# Designing a minibinder for a Chitinophaga ATP/GTP-binding protein

The target is an ATP/GTP-binding protein from an unclassified Chitinophaga, or possibly one domain of it.

Target sequence: MGSALFKGLFYTTAPSGIAVVDVEKAAVIKQILIDSIGRLNDVAVDSRGVVYVSDTRTGKVYRVENEKAILYLENMSGANGLLTVNDDLYVITTNTLYKVNANKKVTKVADGFENGLDGIVMVSPNEFIVSNYTGILYYVKADGSKEVLLDTRADRLMANDISYDSKTKTLYVPVFNRNRIIAYQVK

Starting binder sequence: MEITIDFSNPEDIRAFIEKLRQRPGSLEELAKLASVLRGAANDPDTAARLRAELERVLKERSR

Co-folded model of the target and the binder:
């Protein structure tokens, strides 16, 4: 289940939509309802405070406008990880990474991944690490080409959602059912 | 280079939280990390400890 922080407000998925949590009060102050939820997955917020949420089952992405969730994208099969960069939105689907610009133009950044994409982080301008929940990490280069950084499928070490600390260049990768994470230094 | 942080080990948790205090990323990156950690912990007491420590760091940094 995804979340994002903007100016003291923590946006997270909830059964009926998006819960807005005031960090100082440690309290839910609002819920943004979404009709016909399949499986809400990730939440991203951009520098203007625009909130996006993905629904993996329906392939839809919603954008919050005037405190209401408005259908923004559809046909994003298996929509999962979201990442905002300036006014652009990156959308992870089952096996493809898309970029959606401020004018809602959708372009394919990279494809040909194994099914099961989950998380995305940006580690350099237009370069990303993308996780597959079965235990694969990919590096995606600026030209859309990709390489496998890590494949733990033989050990059944799943790599769910991931996070990145850009100041220390540290990638955090949870290890499912092992009650631990691994921190990798990204060069 | 990789470092494993074992959430069943209190010293690992303490060292991890201290590292976050010394070299904080953006508040947005810290909040995303908190979400990832909550999803990774498989035991309620560990998840509660991590949440409390991370919320403290977030609150300290949001002033």
């Amino acid at each position: 289940m995804g979340s994002a922080l903007f100016k003291g407000l923590f946006y997270t998925t909830a059964p009926s939509g998006i819960a807005v949590v005031d960090v100082e009060k440690a309290a839910v102050i609002k819920q943004i309802l979404i009709d016909s939820i399949g499986r809400l997955n990730d939440v991203a917020v951009d520098s203007r405070g625009v909130v996006y949420v993905s629904d993996t089952r329906t392939g839809k992405v919603y954008r919050v406008e005037n405190e209401k969730a408005i259908l923004y994208l559809e046909n994003m099969s298996g929509a999962n990880g979201l990442l905002t960069v300036n006014d652009d939105l990156y959308v992870i689907t089952t096996n493809t990474l898309y970029k959606v610009n401020a004018n809602k133009k959708v372009t394919k950044v990279a494809d040909g991944f194994e099914n099961g994409l989950d998380g995305i982080v940006m580690v350099s301008p237009n370069e990303f690490i993308v996780s597959n929940y079965t235990g694969i990490l990919y590096y995606v280069k600026a030209d859309g080409s990709k390489e496998v950084l890590l494949d733990t499928r033989a050990d059944r070490l799943m790599a769910n959602d991931i996070s990145y600390d850009s100041k220390t260049k540290t990638l955090y990768v949870p290890v499912f059912n092992r009650n631990r994470i691994i921190a990798y230094q990204v060069k | 280079m990789e470092i494993t942080i074992d959430f069943s080990n209190p010293e690992d948790i303490r060292a991890f939280i201290e590292k976050l205090r010394q070299r904080p990323g953006s508040l947005e990156e810290l909040a995303k990390l908190a979400s990832v950690l909550r999803g990774a912990a498989n035991d309620p007491d560990t998840a509660a400890r991590l949440r409390a420590e991370l919320e403290r760091v977030l609150k300290e940094r949001s002033r």

All structures and changes in binding described here come from computation, and none has been measured.

## The loop after the strand, and the first two helices

What does S8→D do in the loop after the binder's strand? The mutation is predicted to improve binding. Serine only grazes the target's loop residue N179, whereas aspartate forms a hydrogen bond with it. A carboxylate reaches farther than a hydroxyl and accepts hydrogen bonds well, which probably explains the gain. This candidate becomes the parent sequence, the base for further mutations.

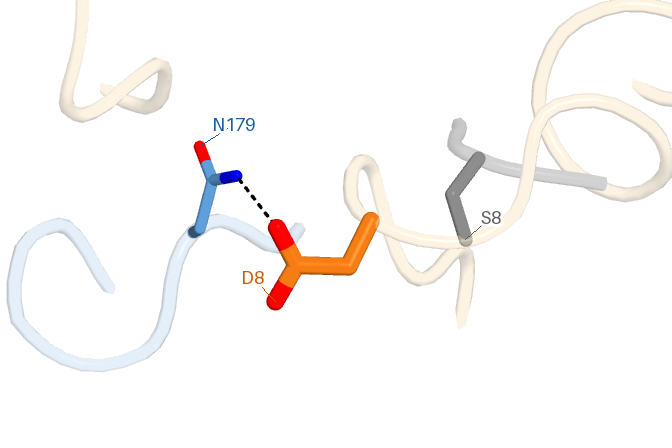
S8→D beside target N179, with the old side chain in gray, the new one in orange and target residues in blue. In every panel, a dashed line is a polar contact in that particular model; the discussion ignores those that don't recur across predictions.

How does A40→L fare in the binder's second helix? It is predicted to impair binding severely. Alanine rests against the target's P174, but with leucine the binder cannot be placed reliably. The likely reason is that the helix lies too close to the target here for anything much larger than a methyl group. A40 stays.

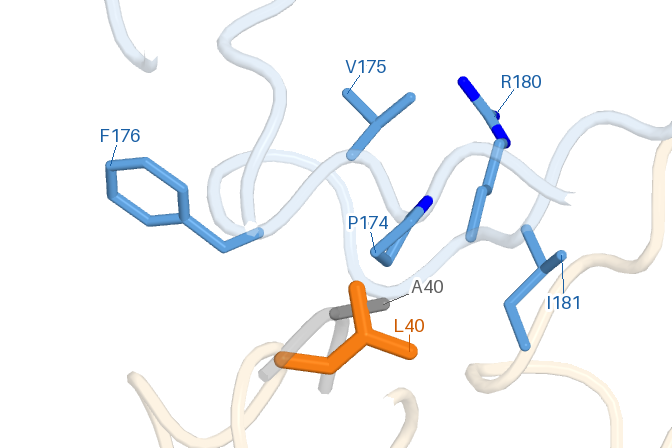
A40→L with target P174, V175, F176, R180 and I181.

What follows from K19→F in the first helix? Predicted binding is greatly impaired, and the candidate is dropped. Lysine has no lasting contact with the target, and the phenylalanine version has no dependable bound structure, so the contacts do not explain the loss.

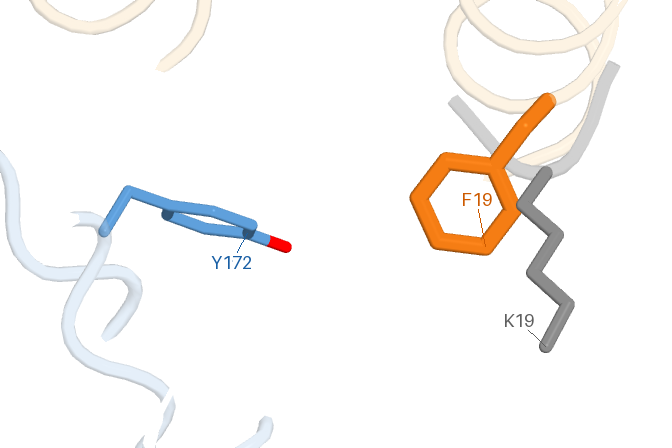
K19→F with target Y172.

## The binder's strand and the surrounding helices

What happens when G25→Y, T46→L and K59→F come together? The combination is predicted to impair binding sharply and is discarded. In the parent sequence, loop residue G25 brushes the target's D165 and K167. In the third helix, T46 makes no consistent contact, and K59 just reaches the target's V23 and E24. All three replacements add hydrophobic bulk, and the binder's position becomes uncertain, but no one mutation can be blamed.

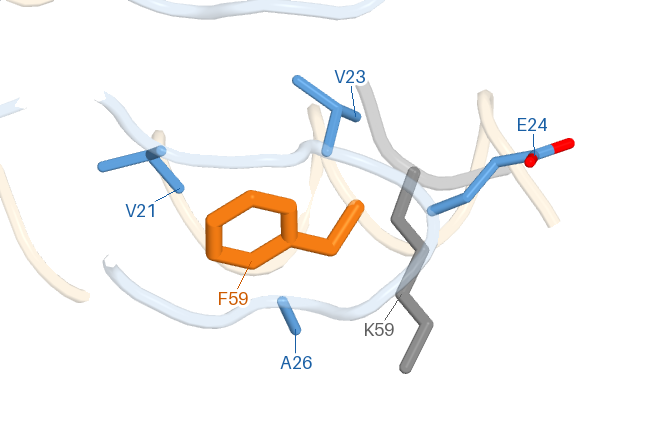
K59→F with target V21, V23, E24 and A26.

How does a candidate with I5→Q, D6→E and G25→Y compare? Here too, binding is predicted to be heavily impaired, so the parent sequence stands. The binder's I5 pairs backbone to backbone with the target's strand at I181 and also leans on that residue. Its neighbour D6 lies against the target's R180 and forms a salt bridge with it.

Glutamine puts a polar group into a hydrophobic contact, glutamate shifts the charge outward, and tyrosine removes glycine's flexibility from the loop. Any of these could be why no clear binding mode emerges.

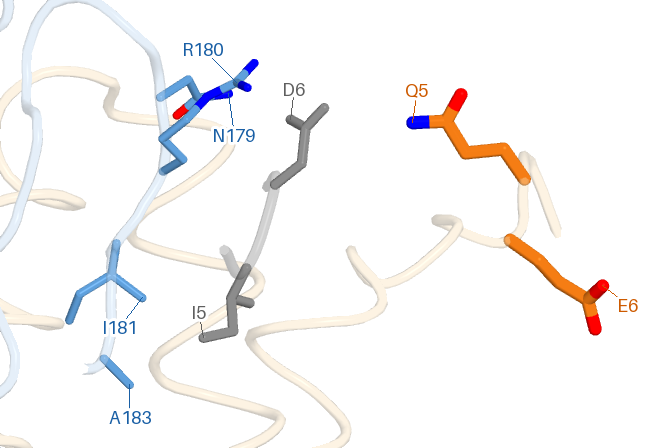
I5→Q and D6→E, laid onto the earlier design's pose, with target N179, R180, I181 and A183.

What about I5→L, R23→I and A31→G? A large impairment of binding is predicted, and none of them is kept. The binder's I5 contacts target I181, and its loop residue R23 skims target T168. A31, in the second helix, sits against the target's F10 and makes a backbone hydrogen bond to target S3.

The candidate has no trustworthy placement. Leucine generally suits strands less well than isoleucine, and glycine tends to destabilize helices, but these effects cannot be separated from each other or from the loss of arginine.

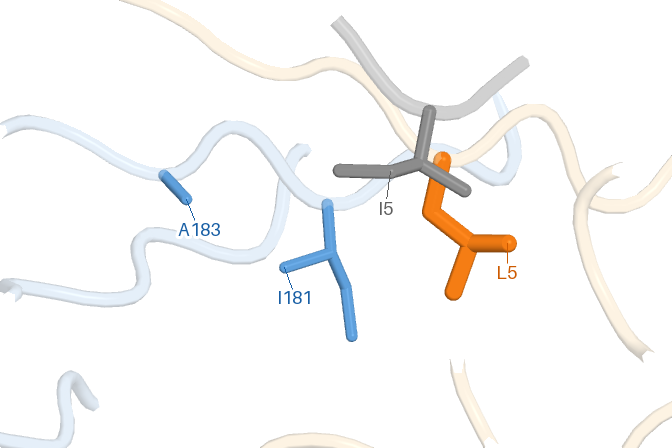
I5→L with target I181 and A183.

What is the effect of V36→L, in the middle of the second helix? This single mutation is predicted to impair binding drastically. Valine nestles among the target's D161, I162, S163 and P174, while the leucine candidate finds no settled position. Both side chains are hydrophobic, so the difficulty is probably shape, with leucine reaching too far for a snug site. V36 is retained.

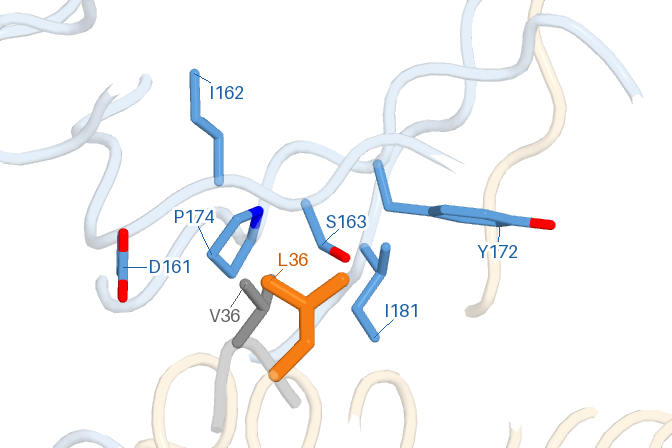
V36→L among target D161, I162, S163, Y172, P174 and I181.

What does D6→E do by itself? It is predicted to impair binding strongly and is set aside. Aspartate touches the target's R180 and pairs with its charge. Glutamate has the same charge and one more methylene, yet the modelled complex is no longer reliable. Length or local geometry therefore seems to matter. This mutation could be enough to account for the earlier result with I5→Q and G25→Y, which leaves their own effects unknown.

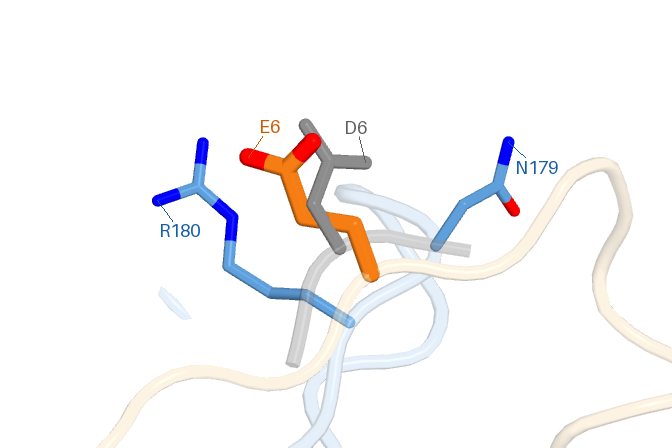
D6→E with target N179 and R180.

How does L27→T, in the second helix, turn out? The prediction is that it impairs binding, so leucine remains. L27 has only a glancing contact with the target's L5, and with threonine the binder's placement is doubtful. So light a contact explains little. Threonine is more polar and less suited to a helix, so the cost may lie in the binder's own fold.

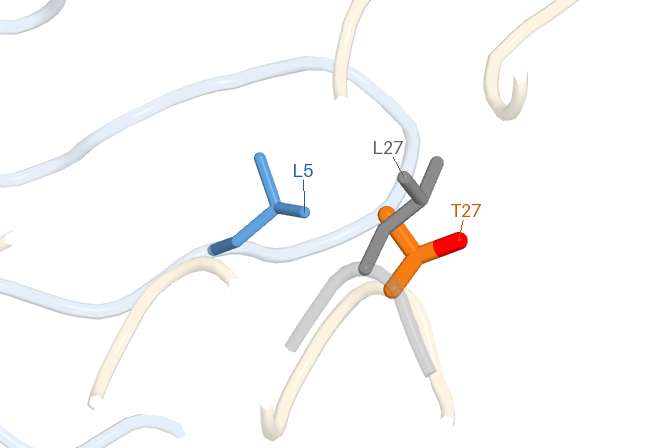
L27→T near target L5.

What comes of combining I3→L, I5→V and E28→L? Together they are predicted to impair binding by a wide margin, and the parent sequence is unchanged. The binder's I3 and I5 make backbone hydrogen bonds with the target's A183 and I181, respectively, while E28 in the second helix only brushes target L5.

No credible complex is found for the candidate. Valine may cover I181 less fully than isoleucine does. Every replacement at binder position 5 has come with other mutations, however, so its part is unproven.

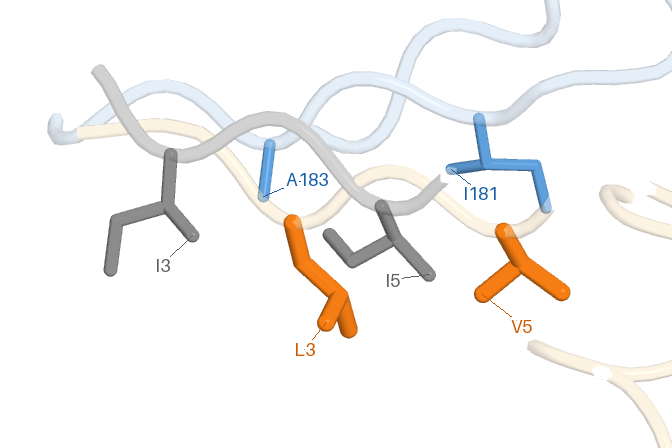
I5→V and I3→L with target I181 and A183.

## The loop after the second helix

What does A41→L bring, just past the second helix? It is predicted to impair binding and is not carried forward. Alanine makes only faint contact with the target's N179, and leucine leaves the binding mode unresolved. A larger side chain may disturb this loop, whose next residue, N42, forms a hydrogen bond with target N179.

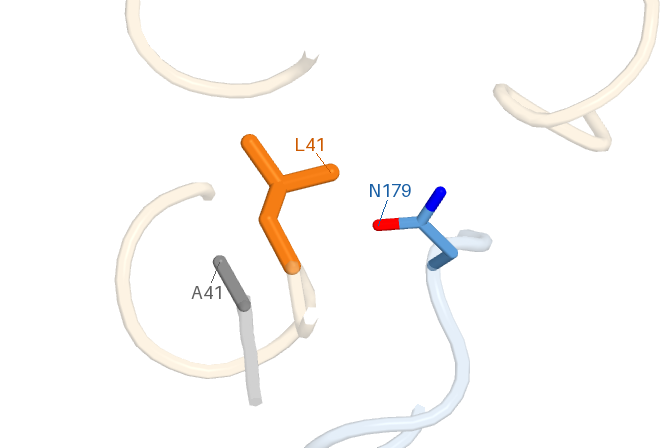
A41→L near target N179.

How do L37→T, A41→H and L58→F perform as a set? Predicted binding is badly impaired, and the set is rejected. In the parent sequence, L37 of the second helix presses against target I181, A41 grazes target N179, and L58 of the third helix grazes target V23.

The candidate cannot be positioned with any certainty. Threonine would offer I181 less hydrophobic surface, and histidine enlarges position 41 as leucine did. Both are plausible causes, though L58→F may contribute too.

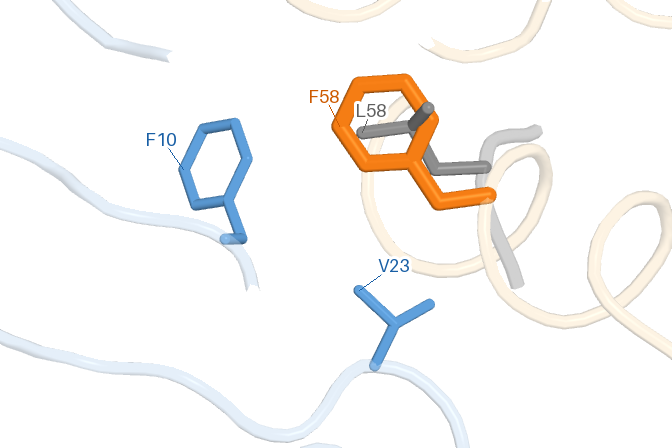
L58→F with target F10 and V23.

## The chain ends and the helical faces

What results from E2→P, R23→E and K59→R? The three are predicted to improve binding greatly, and this candidate becomes the parent sequence. Near the binder's N-terminus, proline lies against the target's Y184 as glutamate did. E23 remains at the fringe, lightly touching target D165 and T168. The clearest difference is in the third helix, where K59 only skimmed target V23 and E24 but R59 rests against target V23 and A26.

Elsewhere, the binder's F16 gains contact with target I181, and D6 stops packing against target R180. Arginine's reach and proline's rigidity may both help, but the credit belongs to the group.

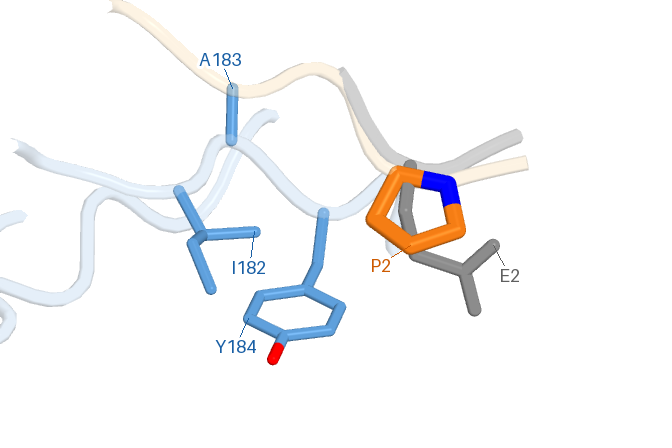
E2→P with target I182, A183 and Y184.

What does L20→F do in the first helix? It is predicted to impair binding substantially, so L20 stays. Leucine scarcely reaches the target's Y172, whereas phenylalanine sits against it. The binder's G39 and A40 also gain backbone hydrogen bonds to target N177, and R38 trades its hydrogen bond to the backbone of target M1 for packing.

These contacts do not explain the loss. The ring might strain the binder's own packing, and added contacts evidently need not mean better predicted binding.

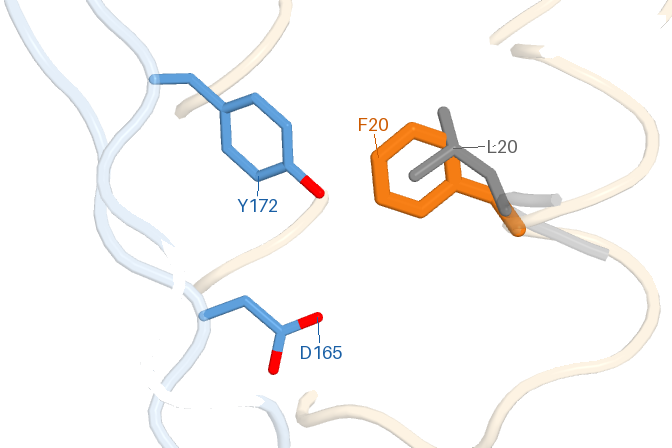
L20→F with target D165 and Y172.

What is the outcome of E55→L in the third helix? A large improvement in binding is predicted, and the mutation joins the parent sequence. Glutamate has no stable contact with the target, but leucine settles against the target's F10. Covering an aromatic ring with a hydrophobic side chain is the likely source of the gain.

The rest of the interface adjusts. The binder's P24 now meets target K167 and T168, and E23 comes close to the like-charged target D165. The binder also loses the D6 salt bridge and F7 contact with target R180, along with the A31 backbone hydrogen bond to target S3. That salt bridge thus appears dispensable here, despite the earlier cost of D6→E.

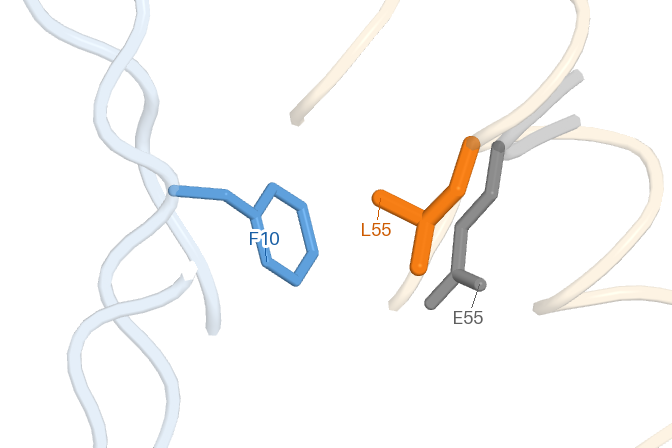
E55→L beside target F10.

## The strand and the contacts around target N177

How do T4→I, G39→N and N42→H work together? They are predicted to impair binding and are left out. Isoleucine keeps threonine's contact with target R180. G39, near the end of the second helix, makes a backbone hydrogen bond with target N177, but N39 bonds to the backbone of target M1 instead. H42 keeps the contacts with target N177 and N179, including the backbone bond, but exchanges asparagine's other hydrogen bond to N179 for one to the backbone of target F176.

The binder's A40 loses its backbone bonds to target N177 and R178, and S35 shifts from target D161 to G2. The D6 salt bridge and A31 hydrogen bond return. The helix may be less well seated against the target's loop, though no mutation is tested alone.

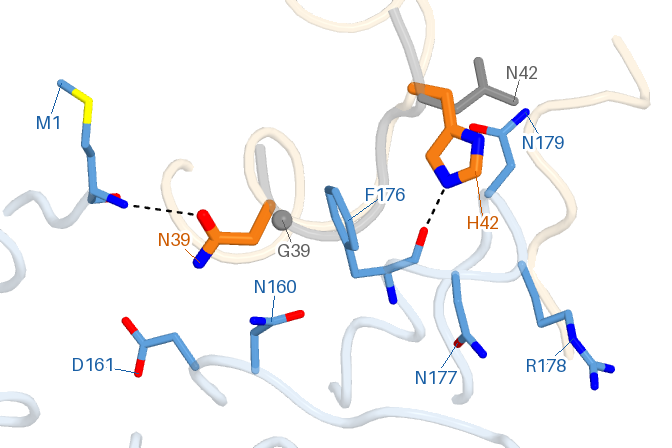
N42→H and G39→N with target M1, F176, N177, R178 and N179.

What does I3→T change in the binder's strand? It is predicted to leave binding essentially unchanged, and the parent sequence keeps I3. Both residues make the same backbone hydrogen bond with target A183. That bond does not involve the side chain, and threonine, like isoleucine, is β-branched and comfortable in a strand, which probably explains the tolerance.

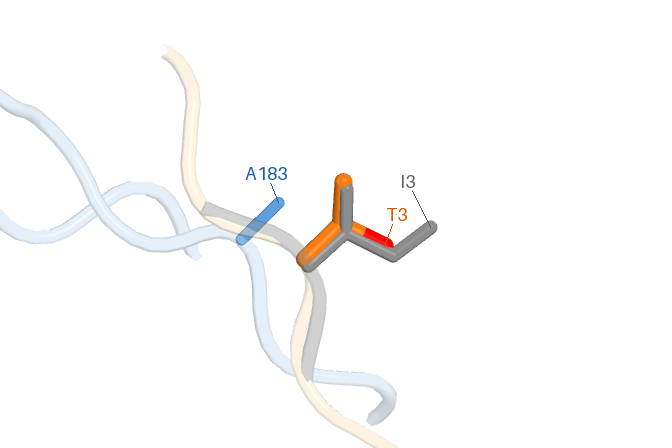
I3→T with target A183.

## The complete interface

The best design carries E2→P, S8→D, R23→E, E55→L and K59→R. It is predicted to bind far better than the starting design, and its interface is modelled with confidence.

Final binder sequence: MPITIDFDNPEDIRAFIEKLRQEPGSLEELAKLASVLRGAANDPDTAARLRAELLRVLRERSR

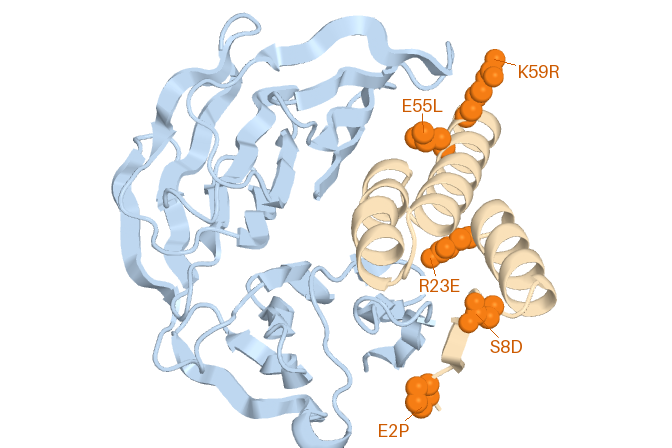
The whole final complex, with the target in pale blue, the binder in pale orange and side chains that differ from the start as orange spheres.

The predictions favor a binder strand that pairs through I3, I5 and F7 with the target's A183, I181 and N179. Position 3 accepts isoleucine or threonine, position 6 prefers aspartate to glutamate, and aspartate at position 8 supplies a hydrogen bond to target N179. The binder's I5, F7 and F16 give target I181 hydrophobic cover.

Along the second helix, the predictions favor compact side chains: V36 and A40 against target P174, with G39 and A40 close enough for backbone bonds to the loop at target N177. The binder's K32 pairs with target D42, and E29 bonds to target S166, though neither is tested by mutation. On the third helix, leucine at position 55 is favored against target F10. R59 lies beside target V23 and E24, but its benefit is not separated from that of P2 and E23.

The predictions argue against leucine at binder positions 36, 40 and 41, phenylalanine at 19 and 20, and threonine at 27. They favor keeping the close-fitting positions small and adding hydrophobic surface where the binder can reach target F10.